Mutations in a nanobody designed against a 2Fe-2S domain protein

The target was the 2Fe-2S iron-sulfur cluster binding domain-containing protein from a Saprospiraceae bacterium.

Target sequence: MEWLTVYIRDKNQIDHAIQIPNEASYSLMELLKASELPILGTCGGMALCASCHIYVHSENILPGMKDAEELLLDSLVNSQTNSRLSCQIPVGDYLDQLIIEIADQ

Starting nanobody (VHH), numbered sequentially: QVQLVESGGGLVQAGGSLRLSCAASRSTDDILLMGWYRQAPGKQRELVADIGRRGGTRYADSVKGRFTIARDNAKNTAYLQMNSLKPEDTAVYYCNAMDRRQLGDGLWGQGTQVTVSS

Co-folded model of the target and the binder:
Amino acid sequence: MEWLTVYIRDKNQIDHAIQIPNEASYSLMELLKASELPILGTCGGMALCASCHIYVHSENILPGMKDAEELLLDSLVNSQTNSRLSCQIPVGDYLDQLIIEIADQ
Amino acid sequence: QVQLVESGGGLVQAGGSLRLSCAASRSTDDILLMGWYRQAPGKQRELVADIGRRGGTRYADSVKGRFTIARDNAKNTAYLQMNSLKPEDTAVYYCNAMDRRQLGDGLWGQGTQVTVSS
């Protein structure tokens, strides 16, 4: 099984590297949650897409945003040009060496 | 082990400018992200600006348009140009880096004081 490396700054400013399986049936969010890191620190109790808000600091070419993702990100006060929703990013080869930061609300 | 050496702080009058530098002691290949945080007395440390290896930048809303972050990968150095300084910018400024060889708490400088007098 091919493994990809993702570098993560969590909401507490702690830096991690995780290994994720290259399995297209998963989203990036699902593998981040499975890593047992404190990656989603301000969950609102409901499974809201905003809780999967990340900043992408590397130049990986990710699948483009759909309209729903763009609209949700436009509604967030802490959104930046490098914001994505990790639930909207399928796992694929393009994630290798990804550098992300978990957005804090 | 990489160390961060900060310079450029000081006392300046409102409306003035300062330029902070942060030099990493080793190769840039492993320094994935560099940035500046600040902490005023009695307040929590907050992001000011950061920059990735390839030049992507982020700024706090309170400093947008006044501060510019840049990175010289050949010199392993990040720069924070601070223009139009306000008394509210008074804080200790800390350089920070994500080094893929030294994960965890990250790399932090010892801080440099910036004081903006009215």

All structures and binding outcomes described here were computed by a model, and none was measured.

In round 1, the nanobody mutations R100H and D105M produced much weaker predicted binding than the parent (the best design so far, here the starting one). In CDR3, Arg100 had rested against target Tyr7, while Asp105 had only grazed target Gln13 and Ile14. Histidine may have lacked arginine's reach, but the variant could not be placed reliably and neither mutation was tested alone.

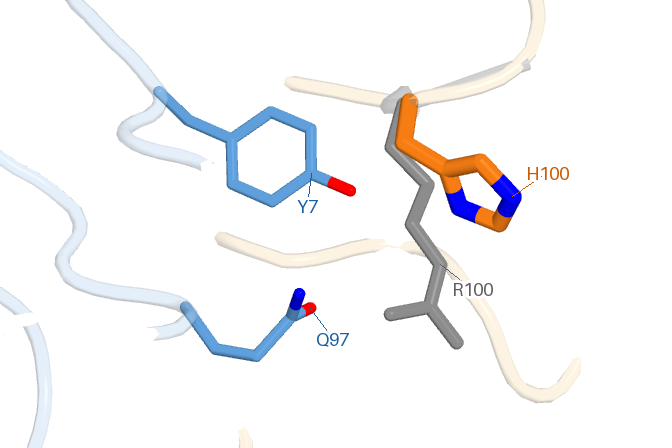
R100H beside target Tyr7 and Gln97, with the old side chain in gray, the new one in orange and target residues in blue. Dashes in these pictures mark polar contacts in a single prediction; the discussion ignores those that don't recur across predictions.

In round 2, N96Y was expected to lower affinity sharply. Asn96 in CDR3 had hydrogen-bonded to target Arg9. The variant's binding position was uncertain, suggesting that a bulky ring could not stand in for the small amide.

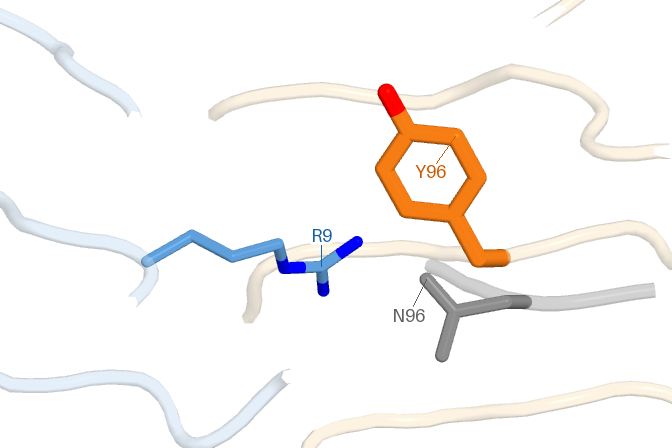
N96Y beside target Arg9.

In round 3, R54P with L103V left the parent the better predicted binder. Arg54 in CDR2 had lain against target Glu59, and Leu103 in CDR3 along target Asp15, His16 and Ala17. Proline restricts the backbone and valine is shorter than leucine, so either could have contributed to the loss of a well-defined complex.

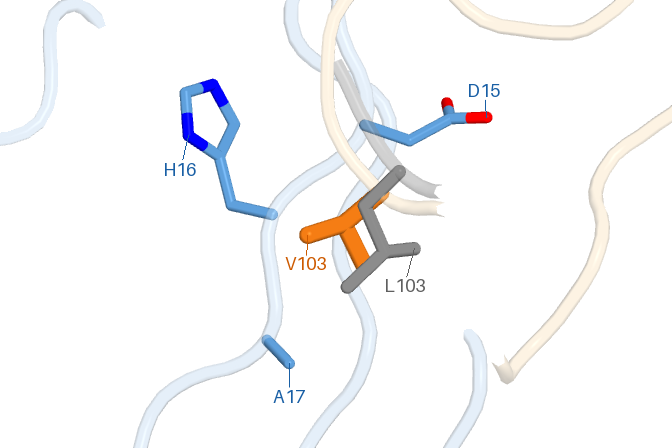
L103V beside target Asp15, His16 and Ala17.

In round 4, G104F gave much weaker predicted binding. Gly104 in CDR3 had formed a backbone-to-backbone hydrogen bond with Asp15, on a target strand. So close an approach probably left no room for a ring, and the model found no dependable placement for the variant.

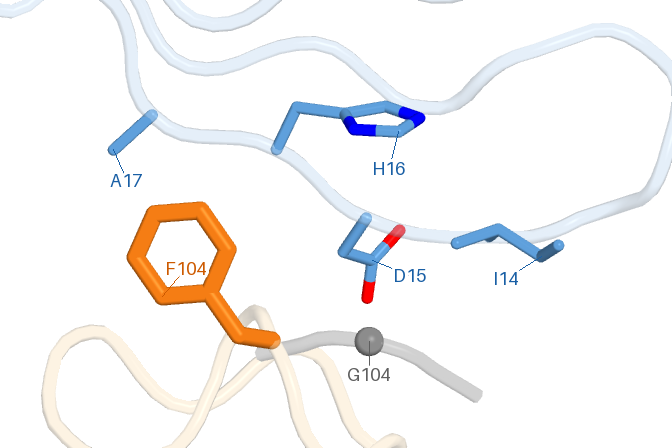
G104F beside target Ile14, Asp15, His16 and Ala17.

In round 5, M98F with D105E was expected to raise affinity, and the variant became the parent. Met98 in CDR3 had contacted target Arg9, Asp15 and Ile99. Phe98 kept Arg9 and Asp15 and exchanged Ile99 for Tyr7 and Ile8, while the longer Glu105 settled against target Ile14. A broad ring plausibly covered these strands better, although the gain belonged to the pair.

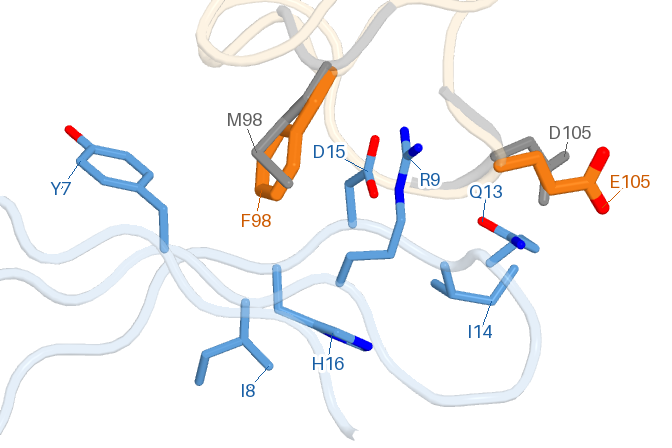
M98F and D105E with target Tyr7, Ile8, Arg9, Ile14 and Asp15.

In round 6, F98M with L103I left the parent by far the better predicted binder. The pair removed the ring spanning target Tyr7 to Arg9 and Asp15, and moved the side-chain branch point beside target Asp15 to Ala17. With no reliable complex, their effects could not be separated.

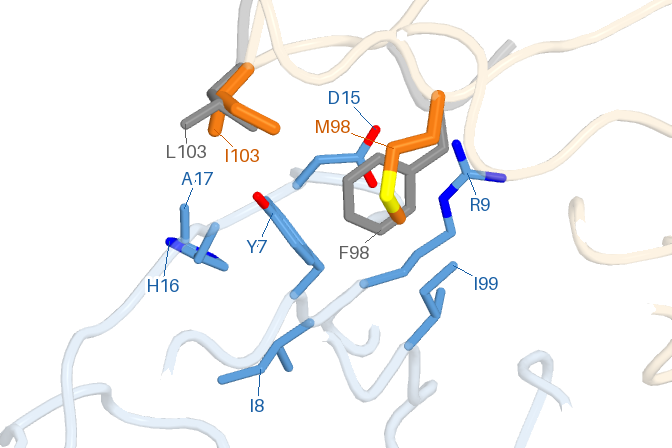
F98M and L103I with target Tyr7, Arg9, Asp15, His16 and Ala17.

In round 7, L32K with R58K produced much weaker predicted binding. Leu32 in CDR1 had nestled against target Tyr7 and Ile99, and Arg58 in CDR2 had touched target Gln80 and formed a salt bridge with Glu101. The variant's placement was uncertain. Lysine may have been too polar at position 32, or a poor substitute for the flat guanidinium group at 58.

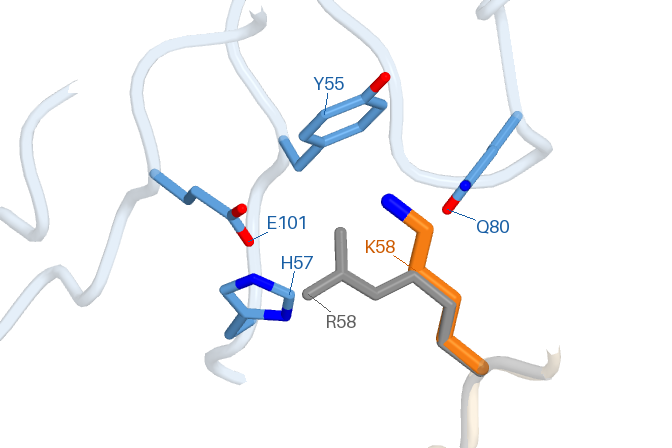
R58K, overlaid on the parent's pose, with target Tyr55, His57, Gln80 and Glu101.

In round 8, L32V with F98E was expected to lower affinity greatly, and no trustworthy arrangement emerged. Valine shortened the side chain facing target Tyr7 and Ile99. Glutamate replaced the ring with a negative charge near target Asp15, a possible source of repulsion despite the neighboring Arg9.

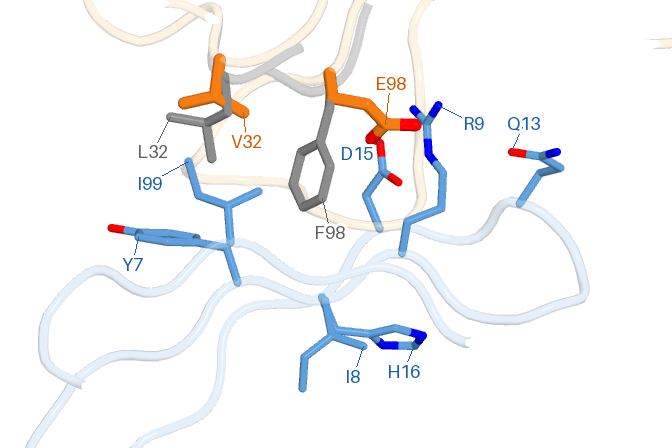
F98E and L32V, overlaid on the parent's pose, with target Tyr7, Arg9, Asp15 and Ile99.

In round 9, L33F with R100L left the parent far ahead in predicted binding, and the variant's position was unresolved. Leu33 in CDR1 had touched target His57, where a ring might have been crowded. In this parent, Arg100 both lay against target Tyr7 and hydrogen-bonded to Gln97, a bond that a leucine side chain cannot make.

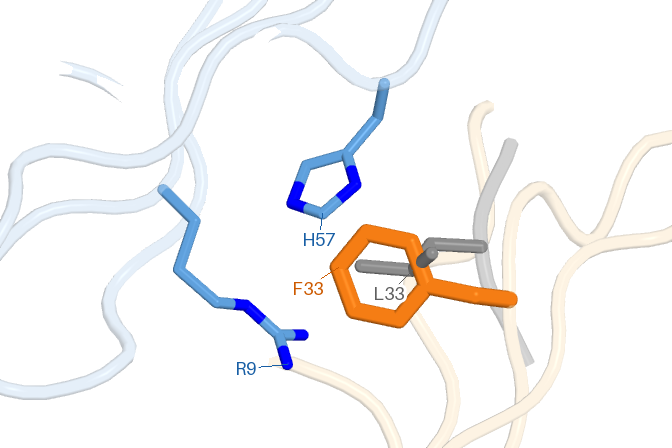
L33F beside target Arg9 and His57.

In round 10, L33I gave weaker predicted binding. Ile33 kept the contact with target His57 and added Ile99. Elsewhere, nanobody Arg58 reached target Tyr55, and nanobody Tyr59 gained a backbone hydrogen bond to target Gln80. These added contacts did not explain the decline.

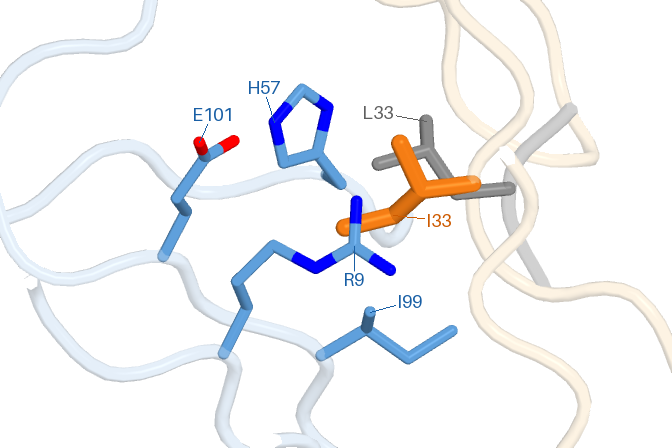
L33I with target Arg9, His57, Ile99 and Glu101.

In round 11, R53N was expected to leave affinity roughly intact, and the parent was retained. Arg53 in CDR2 had made no consistent contact with the target, and Asn53 merely brushed target Ile99, suggesting a peripheral position.

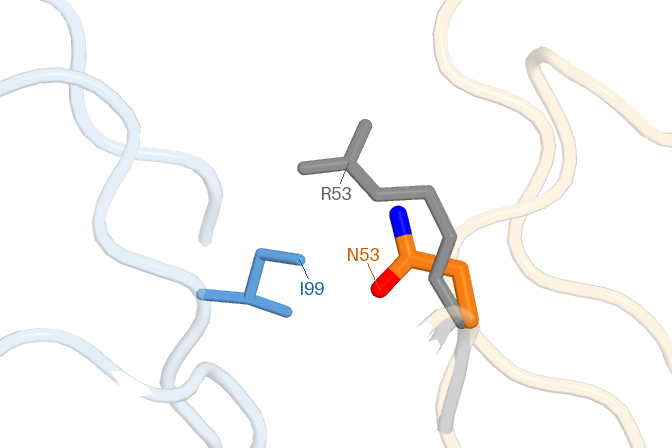
R53N beside target Ile99.

In round 12, F98L left the parent much the better predicted binder. Leu98 still met target Asp15 but lost Tyr7, Ile8 and Arg9. Because this mutation came alone, it indicated that hydrophobicity was not enough here and that the ring's breadth probably mattered.

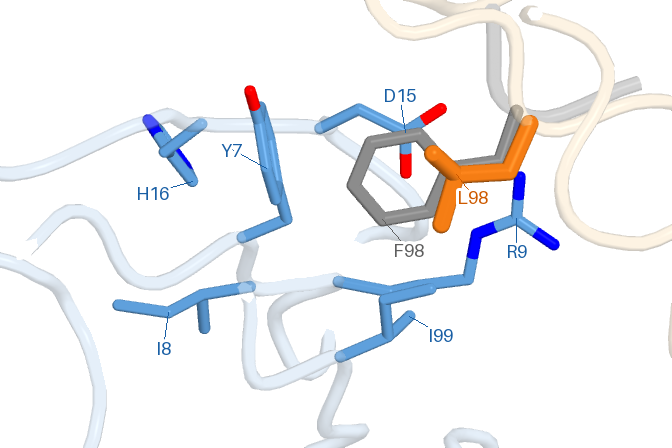
F98L with target Tyr7, Ile8, Arg9 and Asp15.

In round 13, G56V produced much tighter predicted binding, and the variant became the parent. Gly56 in CDR2 had lacked any lasting target contact, whereas the new valine fitted against His57 and Asn82 in the target's loops. The Arg58 contact with target Tyr55 and the Tyr59 backbone bond to target Gln80 also appeared. Both had accompanied a decline with L33I, so the gain more likely came from valine filling unused space.

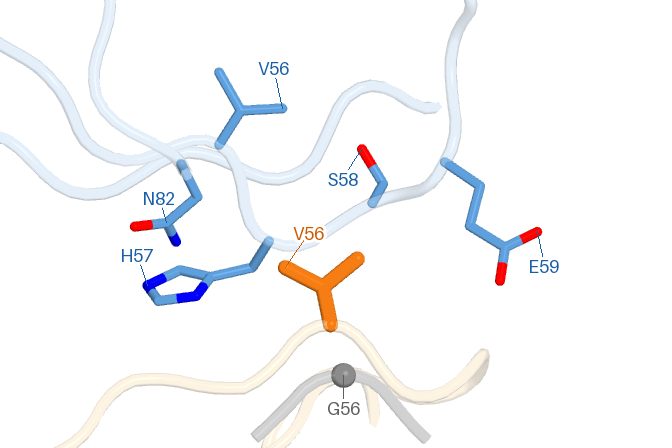
G56V with target His57, Ser58, Glu59 and Asn82.

In round 14, F98E with G104Y was expected to lower affinity steeply, and the model could not settle on a complex. The pair again put an acid near target Asp15 and a ring where glycine had bonded to that residue's backbone. Either change could have disturbed the fit of CDR3.

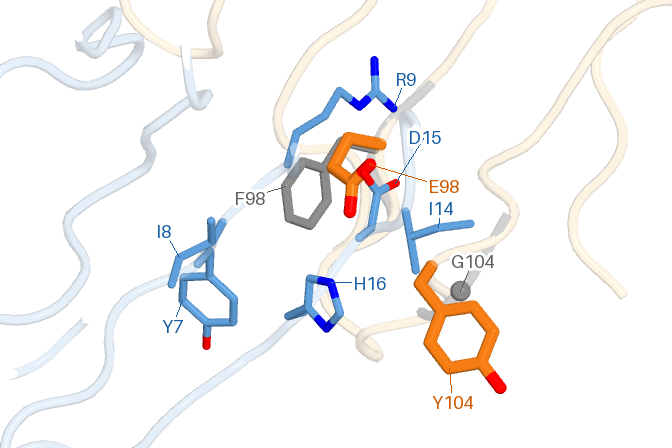
F98E and G104Y, overlaid on the parent's pose, with target Tyr7, Arg9, Ile14 and Asp15.

In round 15, D99T with L103M left the parent far stronger in predicted binding, with the variant's placement in doubt. Asp99 in CDR3 had only skimmed target Asp15, though it may have helped shape the loop. Flexible methionine may also have matched target Asp15 to Ala17 less well than leucine.

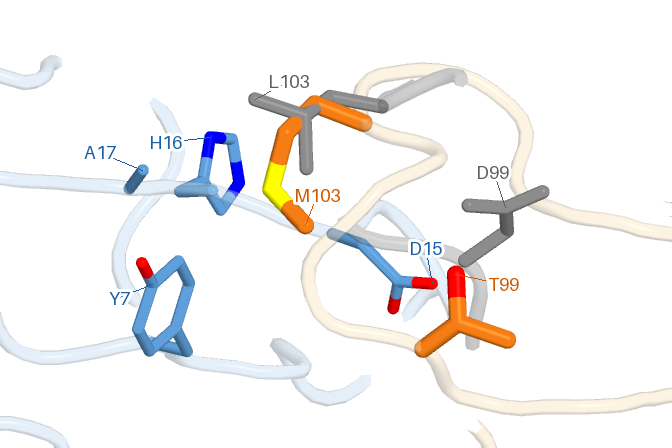
L103M and D99T with target Tyr7, Asp15, His16 and Ala17.

In round 16, F98M with L103I, now on the parent carrying G56V, again gave much weaker predicted binding. Met98 touched target Arg9, Asp15 and Ile99 but missed Tyr7 and Ile8, and Ile103 kept target Asp15 and His16 but lost Ala17. The improved CDR2 apparently could not offset this thinner coverage of the strands.

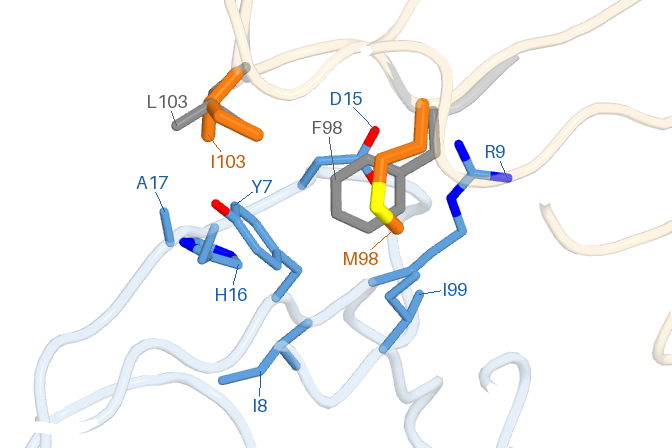
F98M and L103I with target Tyr7, Ile8, Arg9, Asp15, His16, Ala17 and Ile99.

In round 17, R54L with F98L was expected to lower affinity substantially. Leu54 still lay against target Glu59, but without a complementary charge. Leu98 kept target Arg9 and Asp15 while losing Tyr7 and Ile8. The Arg58 contact with target Tyr55 and the Tyr59 bond to target Gln80 also disappeared. F98L alone had been costly before, so the role of R54L remained unclear.

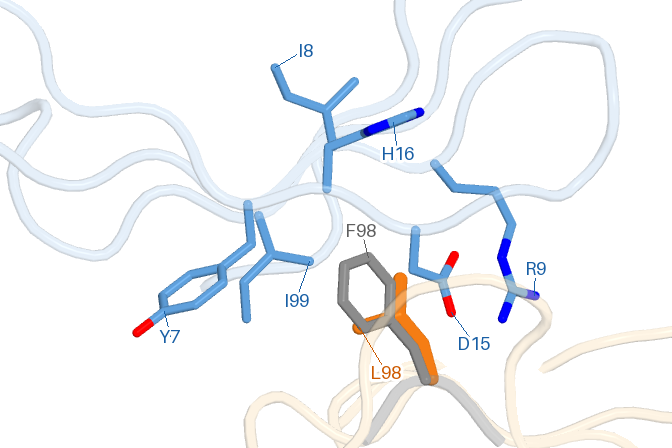
F98L with target Tyr7, Ile8, Arg9 and Asp15.

The best design overall came from round 13 and carried G56V, M98F and D105E. It was predicted to bind far better than the starting nanobody, through a confidently modelled interface.

Final nanobody: QVQLVESGGGLVQAGGSLRLSCAASRSTDDILLMGWYRQAPGKQRELVADIGRRGVTRYADSVKGRFTIARDNAKNTAYLQMNSLKPEDTAVYYCNAFDRRQLGEGLWGQGTQVTVSS

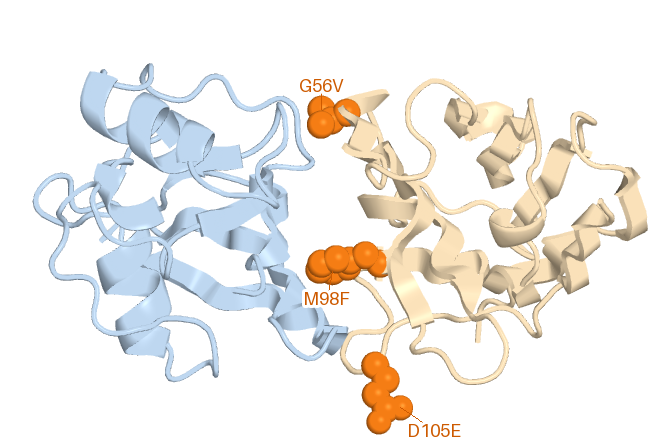
The final complex, with the target in pale blue, the nanobody in pale orange and side chains that differ from the start as orange spheres.

The predictions favored a binder that covered the target's strands with CDR3 and its loops with CDR2. The clearest preferences, each supported by a single mutation, were phenylalanine at nanobody position 98 across target Tyr7 to Arg9 and Asp15, compact valine at 56 against target His57 and Asn82, and leucine at 33 beside target His57. The same held for small, polar asparagine at 96, bonded to target Arg9, and glycine at 104, paired with the target Asp15 backbone.

Other nanobody residues were changed only in pairs, so their support was less direct. The favored design used hydrophobic Leu32 against target Tyr7 and Ile99, Leu103 along target Asp15 to Ala17, and Glu105 against target Ile14. Its long, basic Arg54, Arg58 and Arg100 met target Glu59, Glu101, and Tyr7 with Gln97, respectively. Hydrogen bonds from nanobody Tyr37 to target Gln13 and from the nanobody Tyr59 backbone to target Gln80 went untested, as did the like-charge approach of nanobody Asp50 to target Glu101.

The predictions argued against aromatic rings at nanobody positions 96 and 104, smaller or acidic side chains at 98, and assuming that similar hydrophobic residues were interchangeable: even leucine to isoleucine at 33 lowered predicted binding while adding contacts.